# Mutating a minibinder against a nucleoside phosphorylase domain

The target is a nucleoside phosphorylase domain-containing protein from Bacillota.

Target sequence: MIYITTAMYCEAKPFIKYLNLKRDNSIKKFQVFKNEQFVLIISGTGVISSSIATTYLLTEFNSKPSDTFINIGICGGKNKGLDKGEVVLCNKIIHHDTKRTYYSDIIFKHPFREGSLETFSNVVNKDMFSTIKGDIVDMEGAGTFKAASIFLPPHRIYCIKIVSDFLDSESLTKEEISKLLENKVPLISKWIKEIEDAYSLSYKIFTDEEEKVLEIVTKNLKLTITMEYKLRELAKYYKIHSKDLIEVIKPFLNITSKTKKEGKDYFERLKKRLSPF

Starting binder sequence: SLEDQLEDLFAFVEQNEGVFEEIVKAALEQVDPDNKVVREILREVDALGNDVEAIQEKLRERLEQFEGKAEKVAEELWDAFMEAQQDVRNSQ

This is the structural model for those sequences.
């Protein structure tokens, strides 16, 4: 399942129409729109509202670590290399008020600009330019990322932002915001579906032997549920784009960790071997 | 379809029963003054206060009067309600 949070209806409307999402009328406290693949919630603006809505969304729909979460919305650009309407896939999310930083594990090829996002509690203008550490700014991304991280691993959590302004304070109308996103919806939706198809192949991707090897490594290295999930996602990616999965894992099959810390150290080495691309 | 849109509008009225009057007044302030059709429907709904069943009946009655444009008018009403709901929640 793919979960989406937008702050405003005008941001959601182009996706609702393009993806043919239907309103879930059984939900009274939020506006929720869904189909067989997607569930979208409108959160309202700000870290608090977006964190509440994201937590509600991922709880109400019984999200699994194999699901995907995406925060979609507009942002202000600080970096002069950005254009209005440009799509930014955030590889780093900074929460301004707490100084906490979150990292998205972007493991798939994509057509977007990568950049750092800084989330503020208030609207940011040019007077604050020297205090901004991110390439772009918003009011939700850190809130949605933190909330989603309770449910999903970092390689399943995304922030996708569309540059609407450069902090020079010209307000877009709700119609102008919808139009800006409408132009990018096909590109964004295509990428989301492509990564979801890569994750959710309709056939068994691992042979019985490969499955056994993954189970042995999981057990012997004392991997947590989250670490096992990441191992299996990287292994799928490696098998699709590369070589014999068993040969790359084979050096780790005779390692039995005595502690969780020791297992984590070996897991970091295994992750690097599964990610040569 | 118009019937799917009516179902969504009806559920919205029920969902917002306690604040629906505020939502209608906020929608009247933000809908284009030249959109006479949508504004007329909003005024008729505003006159019904918070009577859920009466509001739902009025919405069906008015939207069923439009032949080839009923779905577009329903969409414009829906957009107005959704945007107004956010404004009402932000003022609380």
């Amino acid at each position: 399942m793919i979960y989406i949070t937008t702050a405003m209806y005008c941001e959601a409307k182009p996706f609702i129409k393009y993806l043919n999402l239907k309103r879930d009328n059984s939900i009274k406290k939020f506006q929720v729109f869904k189909n067989e693949q997607f569930v979208l919630i409108i959160s309202g603006t700000g870290v608090i509202s977006s964190s509440i809505a994201t937590t509600y969304l991922l709880t109400e729909f019984n999200s699994k670590p194999s699901d995907t979460f995406i925060n979609i919305g507009i942002c202000g650009g600080k970096n002069k290399g950005l254009d209005k309407g440009e799509v930014v896939l955030c590889n780093k999310i900074i929460h301004h008020d707490t100084k906490r930083t979150y990292y998205s594990d972007i493991i798939f090829k994509h057509p977007f600009r990568e950049g750092s996002l800084e989330t503020f509690s208030n609207v940011v203008n040019k007077d604050m330019f020297s205090t901004i550490k991110g390439d772009i700014v918003d009011m939700e991304g850190a809130g949605t990322f933190k909330a989603a991280s309770i449910f999903l691993p970092p390689h399943r959590i995304y922030c996708i932002k569309i540059v609407s302004d450069f902090l020079d304070s010209e307000s877009l109308t709700k119609e102008e915001i919808s139009k800006l996103l409408e132009n990018k919806v096909p590109l964004i939706s295509k990428w989301i579906k492509e990564i979801e198809d890569a994750y959710s192949l309709s056939y068994k991707i691992f042979t019985d032997e490969e499955e056994k090897v993954l189970e042995i490594v999981t057990k012997n290295l004392k991997l947590t549920i989250t670490m096992e999930y990441k191992l299996r996602e990287l292994a799928k990616y490696y098998k699709i784009h590369s070589k014999d999965l068993i040969e790359v894992i084979k050096p780790f099959l005779n390692i039995t960790s005595k502690t969780k810390k020791e297992g984590k150290d070996y897991f970091e080495r295994l992750k690097k071997r599964l990610s040569p691309f | 379809s118009l019937e799917d849109q009516l179902e969504d509008l009806f559920a919205f009225v029920e969902q917002n029963e306690g604040v629906f009057e505020e939502i209608v007044k906020a929608a009247l302030e933000q809908v284009d003054p030249d959109n006479k059709v949508v504004r007329e429907i909003l005024r008729e709904v505003d006159a019904l206060g918070n009577d859920v069943e009466a509001i739902q009946e009025k919405l069906r009655e008015r939207l069923e009067q439009f032949e080839g444009k009923a779905e577009k008018v329903a969409e414009e009403l829906w957009d107005a309600f959704m945007e107004a709901q956010q404004d009402v929640r932000n003022s609380q």

All structures and binding outcomes here are computed predictions, not measurements.

## 1. Binder position 8

According to the prediction, changing D to P at position 8 makes binding far worse than in the starting design, which stays the baseline. D8, in binder helix 1, hydrogen-bonds to target N25 and makes a backbone hydrogen bond with target R23. The candidate cannot be placed reliably on the target. Proline lacks a backbone NH and may distort the helix.

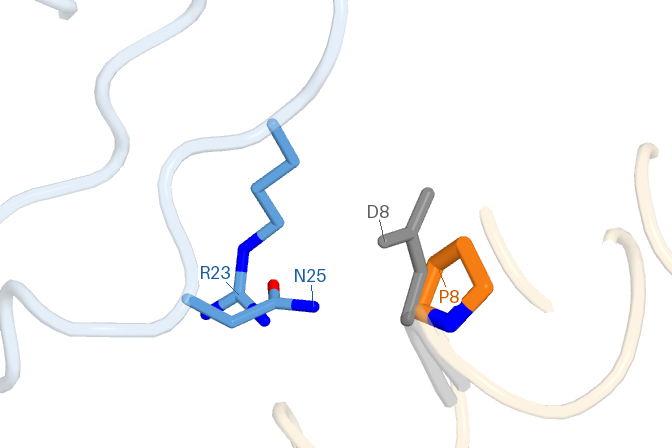
D to P at position 8, overlaid on the earlier pose near R23 and N25, with the old side chain gray, the new one orange and target residues blue. Dashes in these pictures mark polar contacts in a single prediction; some don't hold up in repeat predictions, and the text doesn't count them.

## 2. Binder position 79

Changing D to Y at position 79 badly hurts predicted binding and is dropped. D79, in helix 5, packs against target Y9 and K13, hydrogen-bonding to the first and forming a salt bridge with the second. Tyrosine yields no dependable pose, plausibly because it removes the charge and crowds the site.

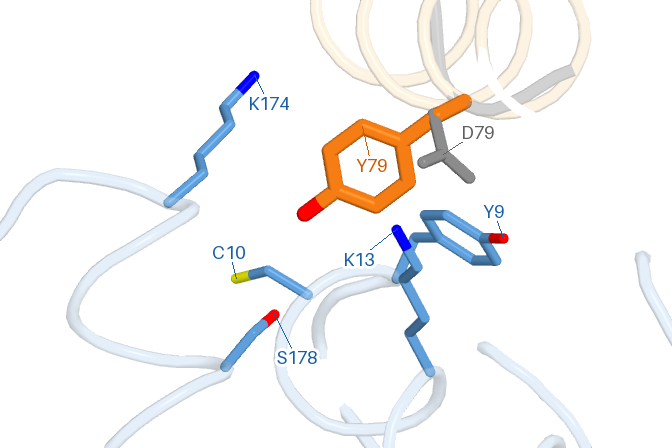
D to Y at position 79, overlaid on the earlier pose near target Y9, K13 and K174.

## 3. Binder position 75

The mutation E to W at position 75 is worth a look, because it severely impairs modelled binding. E75, also in helix 5, forms a salt bridge with target K17, which a neutral indole cannot replace. The binding mode becomes uncertain, and the baseline stands.

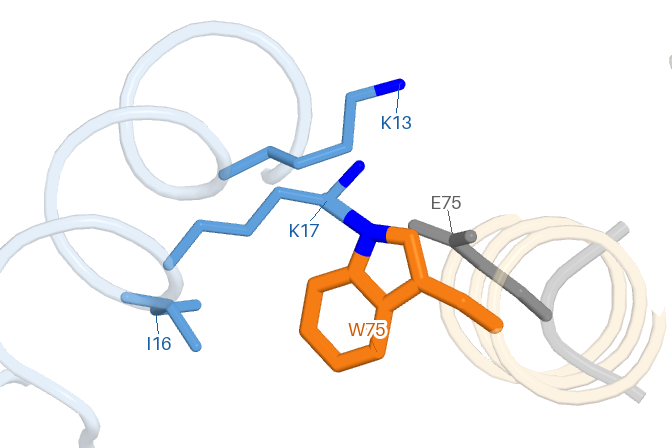
E to W at position 75, with target K13, I16 and K17.

## 4. Binder position 7

With E to Q at position 7, the binder's predicted hold is weaker, so E7 stays. This helix 1 glutamate only grazes target N25, and glutamine makes no consistent contact, while binder R89 gains a hydrogen bond to the target K28 backbone. These contacts do not explain the decline.

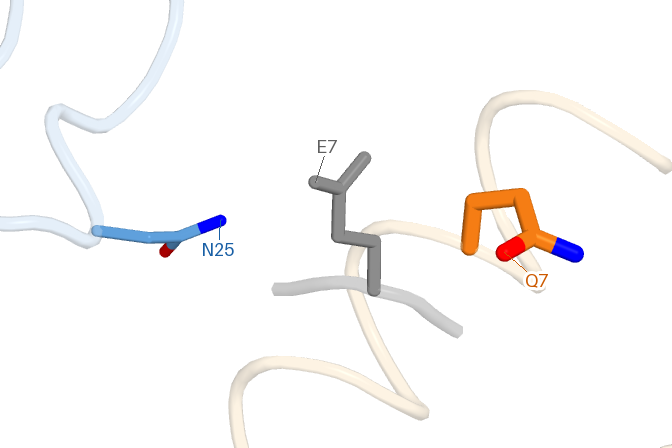
E to Q at position 7, with target N25.

## 5. Binder position 86

The candidate with Q to E at position 86 shows better predicted binding and becomes the baseline. Q86, in helix 5, packs against target M8 and hydrogen-bonds to the backbone of A7 and Y9. Glutamate loses the A7 bond, keeps the other contacts and adds packing on Y9. A carboxylate may suit the backbone NH there, though the contacts leave the cause open.

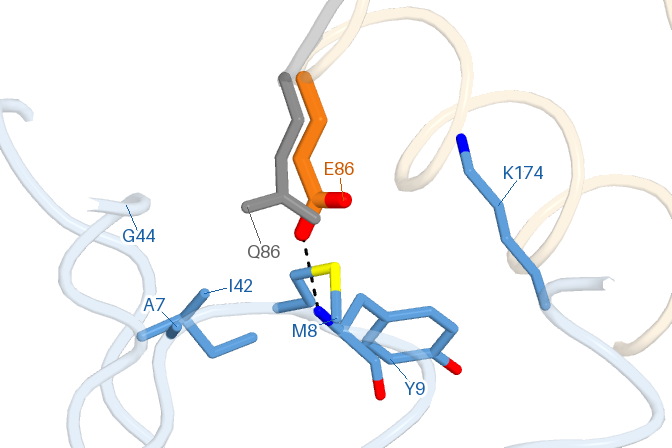
Q to E at position 86, with target A7, M8 and Y9.

## 6. Binder position 8

According to the prediction, the candidate with D to Q at position 8 binds worse than the baseline and is set aside. Aspartate's hydrogen bond to target N25 gives way to packing against target R23. The longer, neutral side chain seems a poorer match for this polar, basic loop.

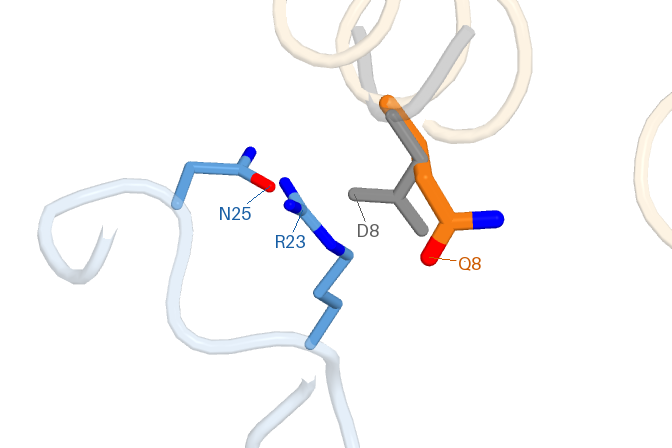
D to Q at position 8, with target R23 and N25.

## 7. Binder position 15

Changing Q to G at position 15 sharply hurts computed binding, so Q15 stays. From helix 1, it hydrogen-bonds to target R23 and the N25 backbone and packs against K28. With glycine, no trustworthy pose emerges. Losing the side chain and loosening the helix could both contribute.

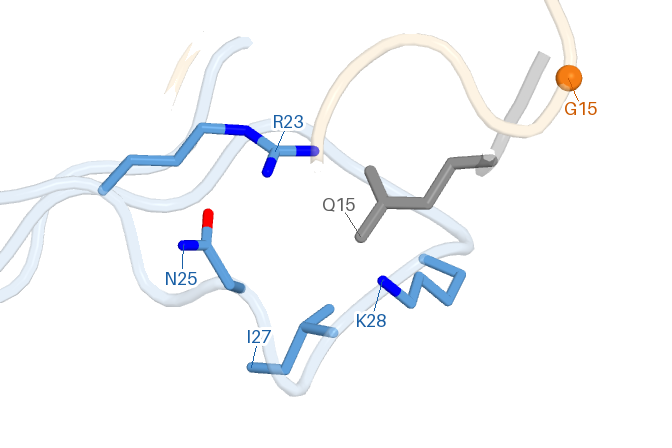
Q to G at position 15, with target R23, N25 and K28.

## 8. Binder position 85

The mutation Q to E at position 85 deserves attention, because it improves predicted binding, and it joins E86 in the baseline. Glutamate keeps this helix 5 position's hydrogen bond to target Q31, adds packing there and forms a salt bridge with target R23. That charge pair probably drives the gain.

Helix 1 contacts shift too. Binder D8 trades its bond to target N25 for a salt bridge with K22, and binder A11 stops packing on N25. Binder Q15 loses its bond to R23 but gains packing on N25 and a backbone hydrogen bond with K28.

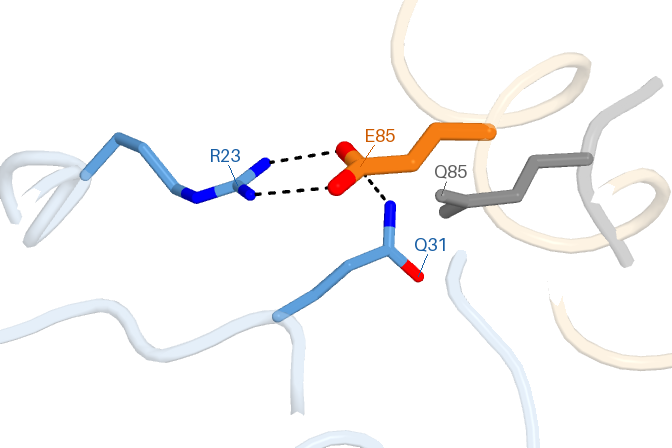
Q to E at position 85, with target R23 and Q31.

## 9. Binder position 86

With E to Q at position 86, the modelled hold is about unchanged, and E86 is kept. Glutamine retains the bond to the target Y9 backbone, regains the one to A7 and packs on M8. Binder E83 gains packing on target K174, while binder R89 loses it on target F30. With E85 present, the charge at 86 appears to matter little.

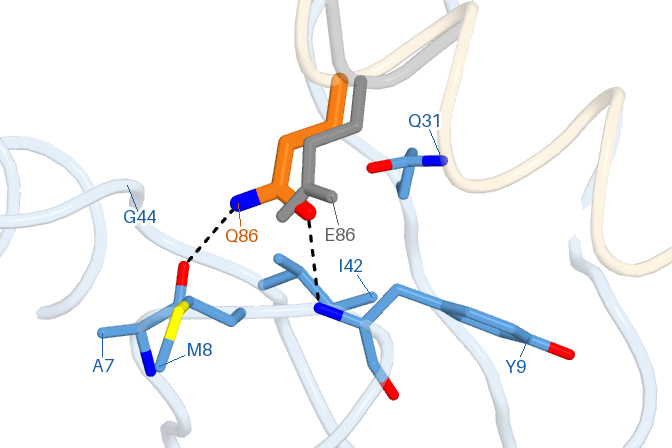
E to Q at position 86, with target A7, M8 and Y9.

## 10. Binder position 83

The candidate with E to D at position 83 shows essentially unchanged predicted binding and is not adopted. E83, in helix 5, packs against target Y9, whereas the shorter aspartate only brushes Y9, C10 and K174. That packing seems to contribute little.

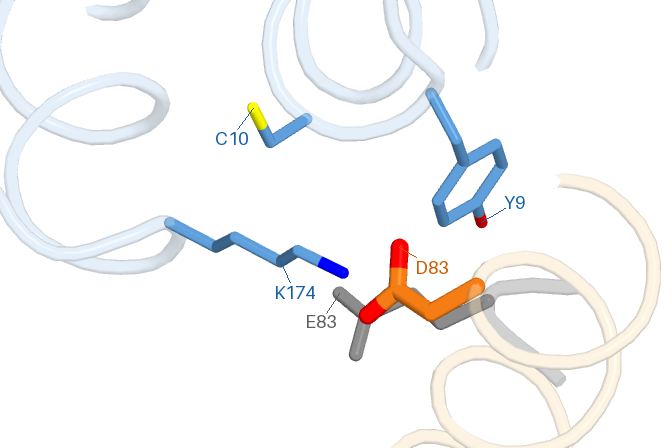
E to D at position 83, with target Y9, C10 and K174.

## 11. Binder position 85

According to the prediction, changing E to L at position 85 makes binding far worse, and the baseline stands. Leucine can neither form the salt bridge with target R23 nor accept a hydrogen bond from Q31. The candidate has no reliable pose, suggesting that hydrophobic bulk cannot stand in for these polar contacts.

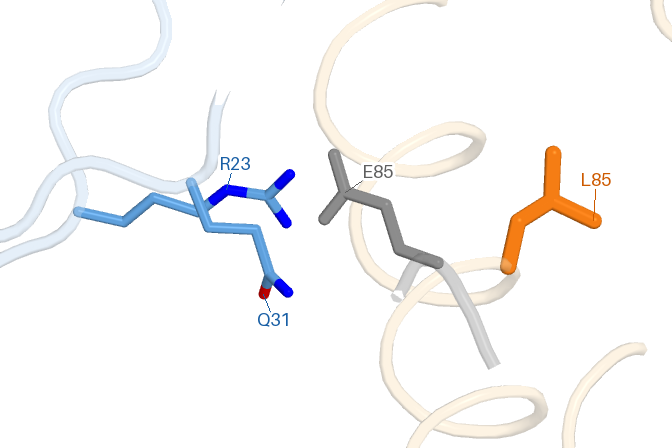
E to L at position 85, with target R23 and Q31.

## 12. Binder position 83

Changing E to H at position 83 makes no real difference to computed binding, so E83 stays. Histidine packs against target C10 and K174 as well as Y9. The added contact brings no benefit, and this position seems tolerant of changes in both size and charge.

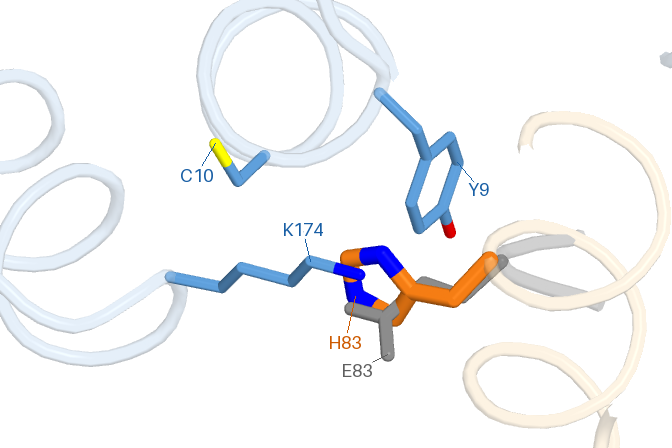
E to H at position 83, with target Y9, C10 and K174.

## 13. Binder position 89

The mutation R to L at position 89 merits a look, because it improves predicted binding, and it is carried forward. R89, late in helix 5, hydrogen-bonds to the backbone of target K28 and K29 and packs on K29 and F30, but sits near the positive target R23. Leucine keeps only the packing, and binder N16 also loses a hydrogen bond to target N25. Relief of charge repulsion, together with a nonpolar fit against F30, probably outweighs the lost bonds.

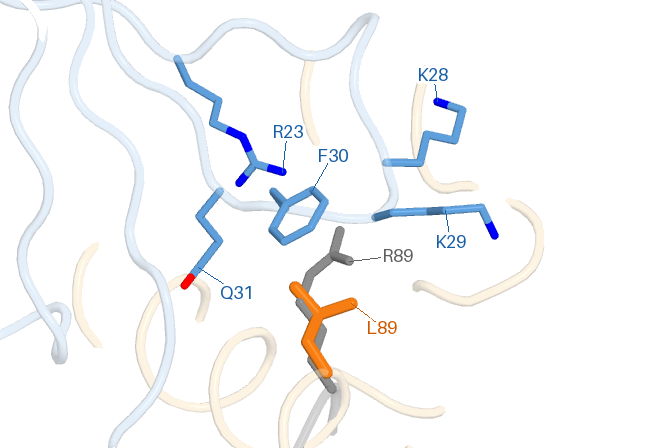
R to L at position 89, with target R23, K28, K29 and F30.

## 14. Binder position 11

With A to G at position 11, the expected hold is about the same, and A11 remains. Both residues make only glancing contact with target N25 from helix 1, so the methyl group appears dispensable.

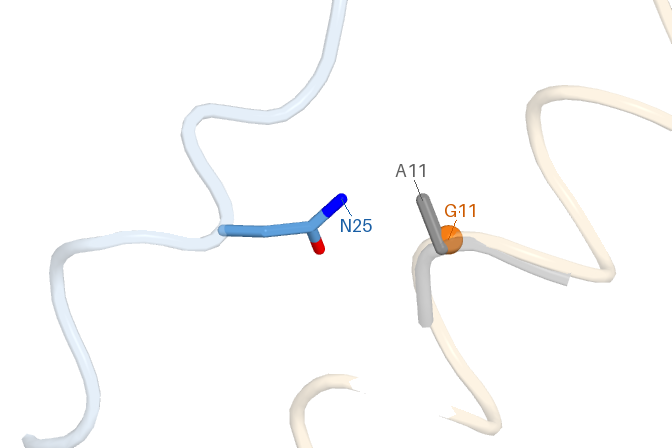
A to G at position 11, with target N25.

## 15. Binder position 19

The candidate with V to R at position 19 shows much the same predicted binding and is not kept. V19 sits in a binder loop with no lasting target contact. Arginine hydrogen-bonds to the target K28 backbone but brings positive charge near R23, and the two effects may cancel.

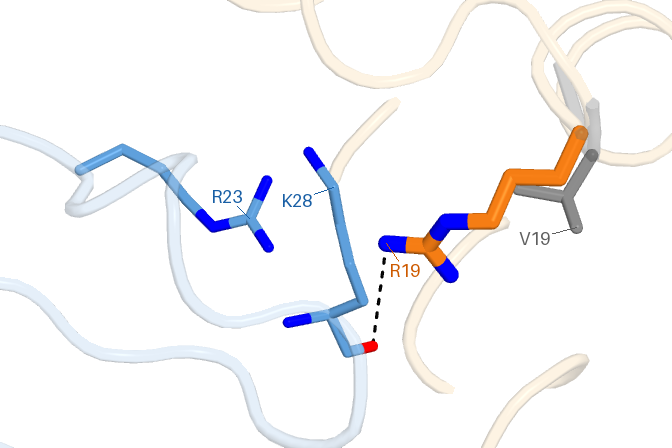
V to R at position 19, with target R23 and K28.

## 16. Binder position 85

According to the prediction, the candidate with E to Q at position 85 binds far worse, so E85 stays. Glutamine keeps the hydrogen bond to target Q31 but loses the packing there and the R23 salt bridge. Since the two side chains are nearly the same shape, charge is the likely cause.

Helix 1 largely reverts to its earlier contacts. Binder D8 switches from target K22 to N25, A11 packs on N25 again, and Q15 trades packing on N25 for a bond to R23. Binder F12 loses its packing on R23.

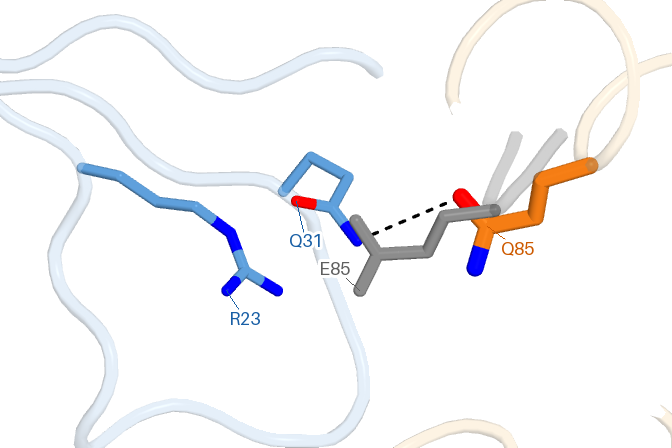
E to Q at position 85, with target R23 and Q31.

## 17. Binder position 86

Changing E to R at position 86 greatly hurts modelled binding and is dropped. Arginine gives up the packing on target M8 and Y9 and the Y9 backbone bond, hydrogen-bonding to the I42 backbone instead. Binder F12 loses its packing on target R23, and new contacts from binder E75 to target K13 and binder E83 to target K174, including a salt bridge, do not compensate. Arginine is probably too long, and unable to accept the hydrogen bond that glutamate and glutamine both can.

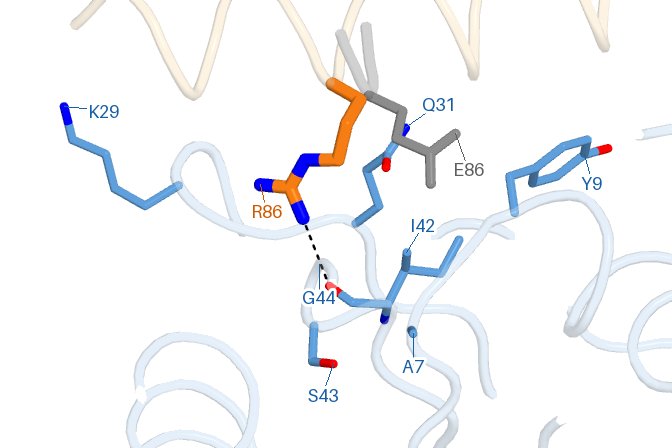
E to R at position 86, with target A7, Y9 and I42.

## What the predictions favor

The best design carries Q to E at position 85, Q to E at position 86 and R to L at position 89. It is predicted to bind far better than the start, with a confidently modelled interface.

Final binder sequence: SLEDQLEDLFAFVEQNEGVFEEIVKAALEQVDPDNKVVREILREVDALGNDVEAIQEKLRERLEQFEGKAEKVAEELWDAFMEAEEDVLNSQ

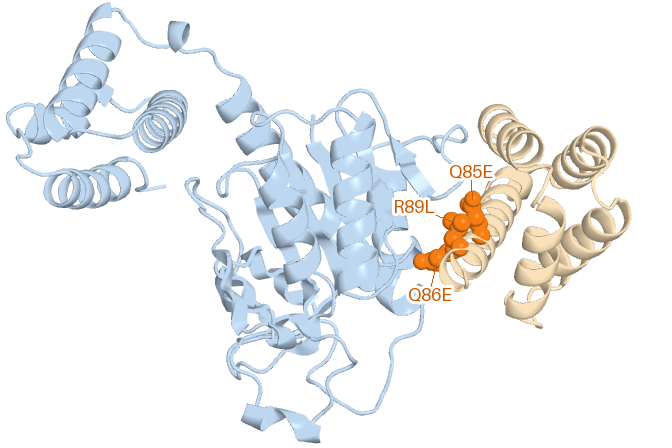
The final complex, with the target pale blue, the binder pale orange and side chains that differ from the start as orange spheres.

The predictions favor acidic side chains facing this target's basic residues. Binder helix 5 carries most of the interface, with E75 pairing with target K17, D79 with K13 and E85 with R23. The case for charge is clearest at 85, where even glutamine falls well short. Position 86 suits a hydrogen-bond acceptor, E or Q, at the target Y9 backbone, and 89 suits leucine against target K29 and F30. Binder W78 packs on target R23 and binder M82 on Y9 and F33, though neither was varied.

In helix 1, the models favor keeping D8 beside target K22 and Q15 against N25 and K28, with the untested F12 resting on R23. E7 is also preferred over glutamine, for unclear reasons. Binder positions 11, 19 and 83 tolerate the substitutions tried.

The changes to avoid, by these predictions, are proline at 8, glycine at 15, bulky aromatics at 75 or 79, loss of the acid at 8 or 85, and arginine at 86 or 89.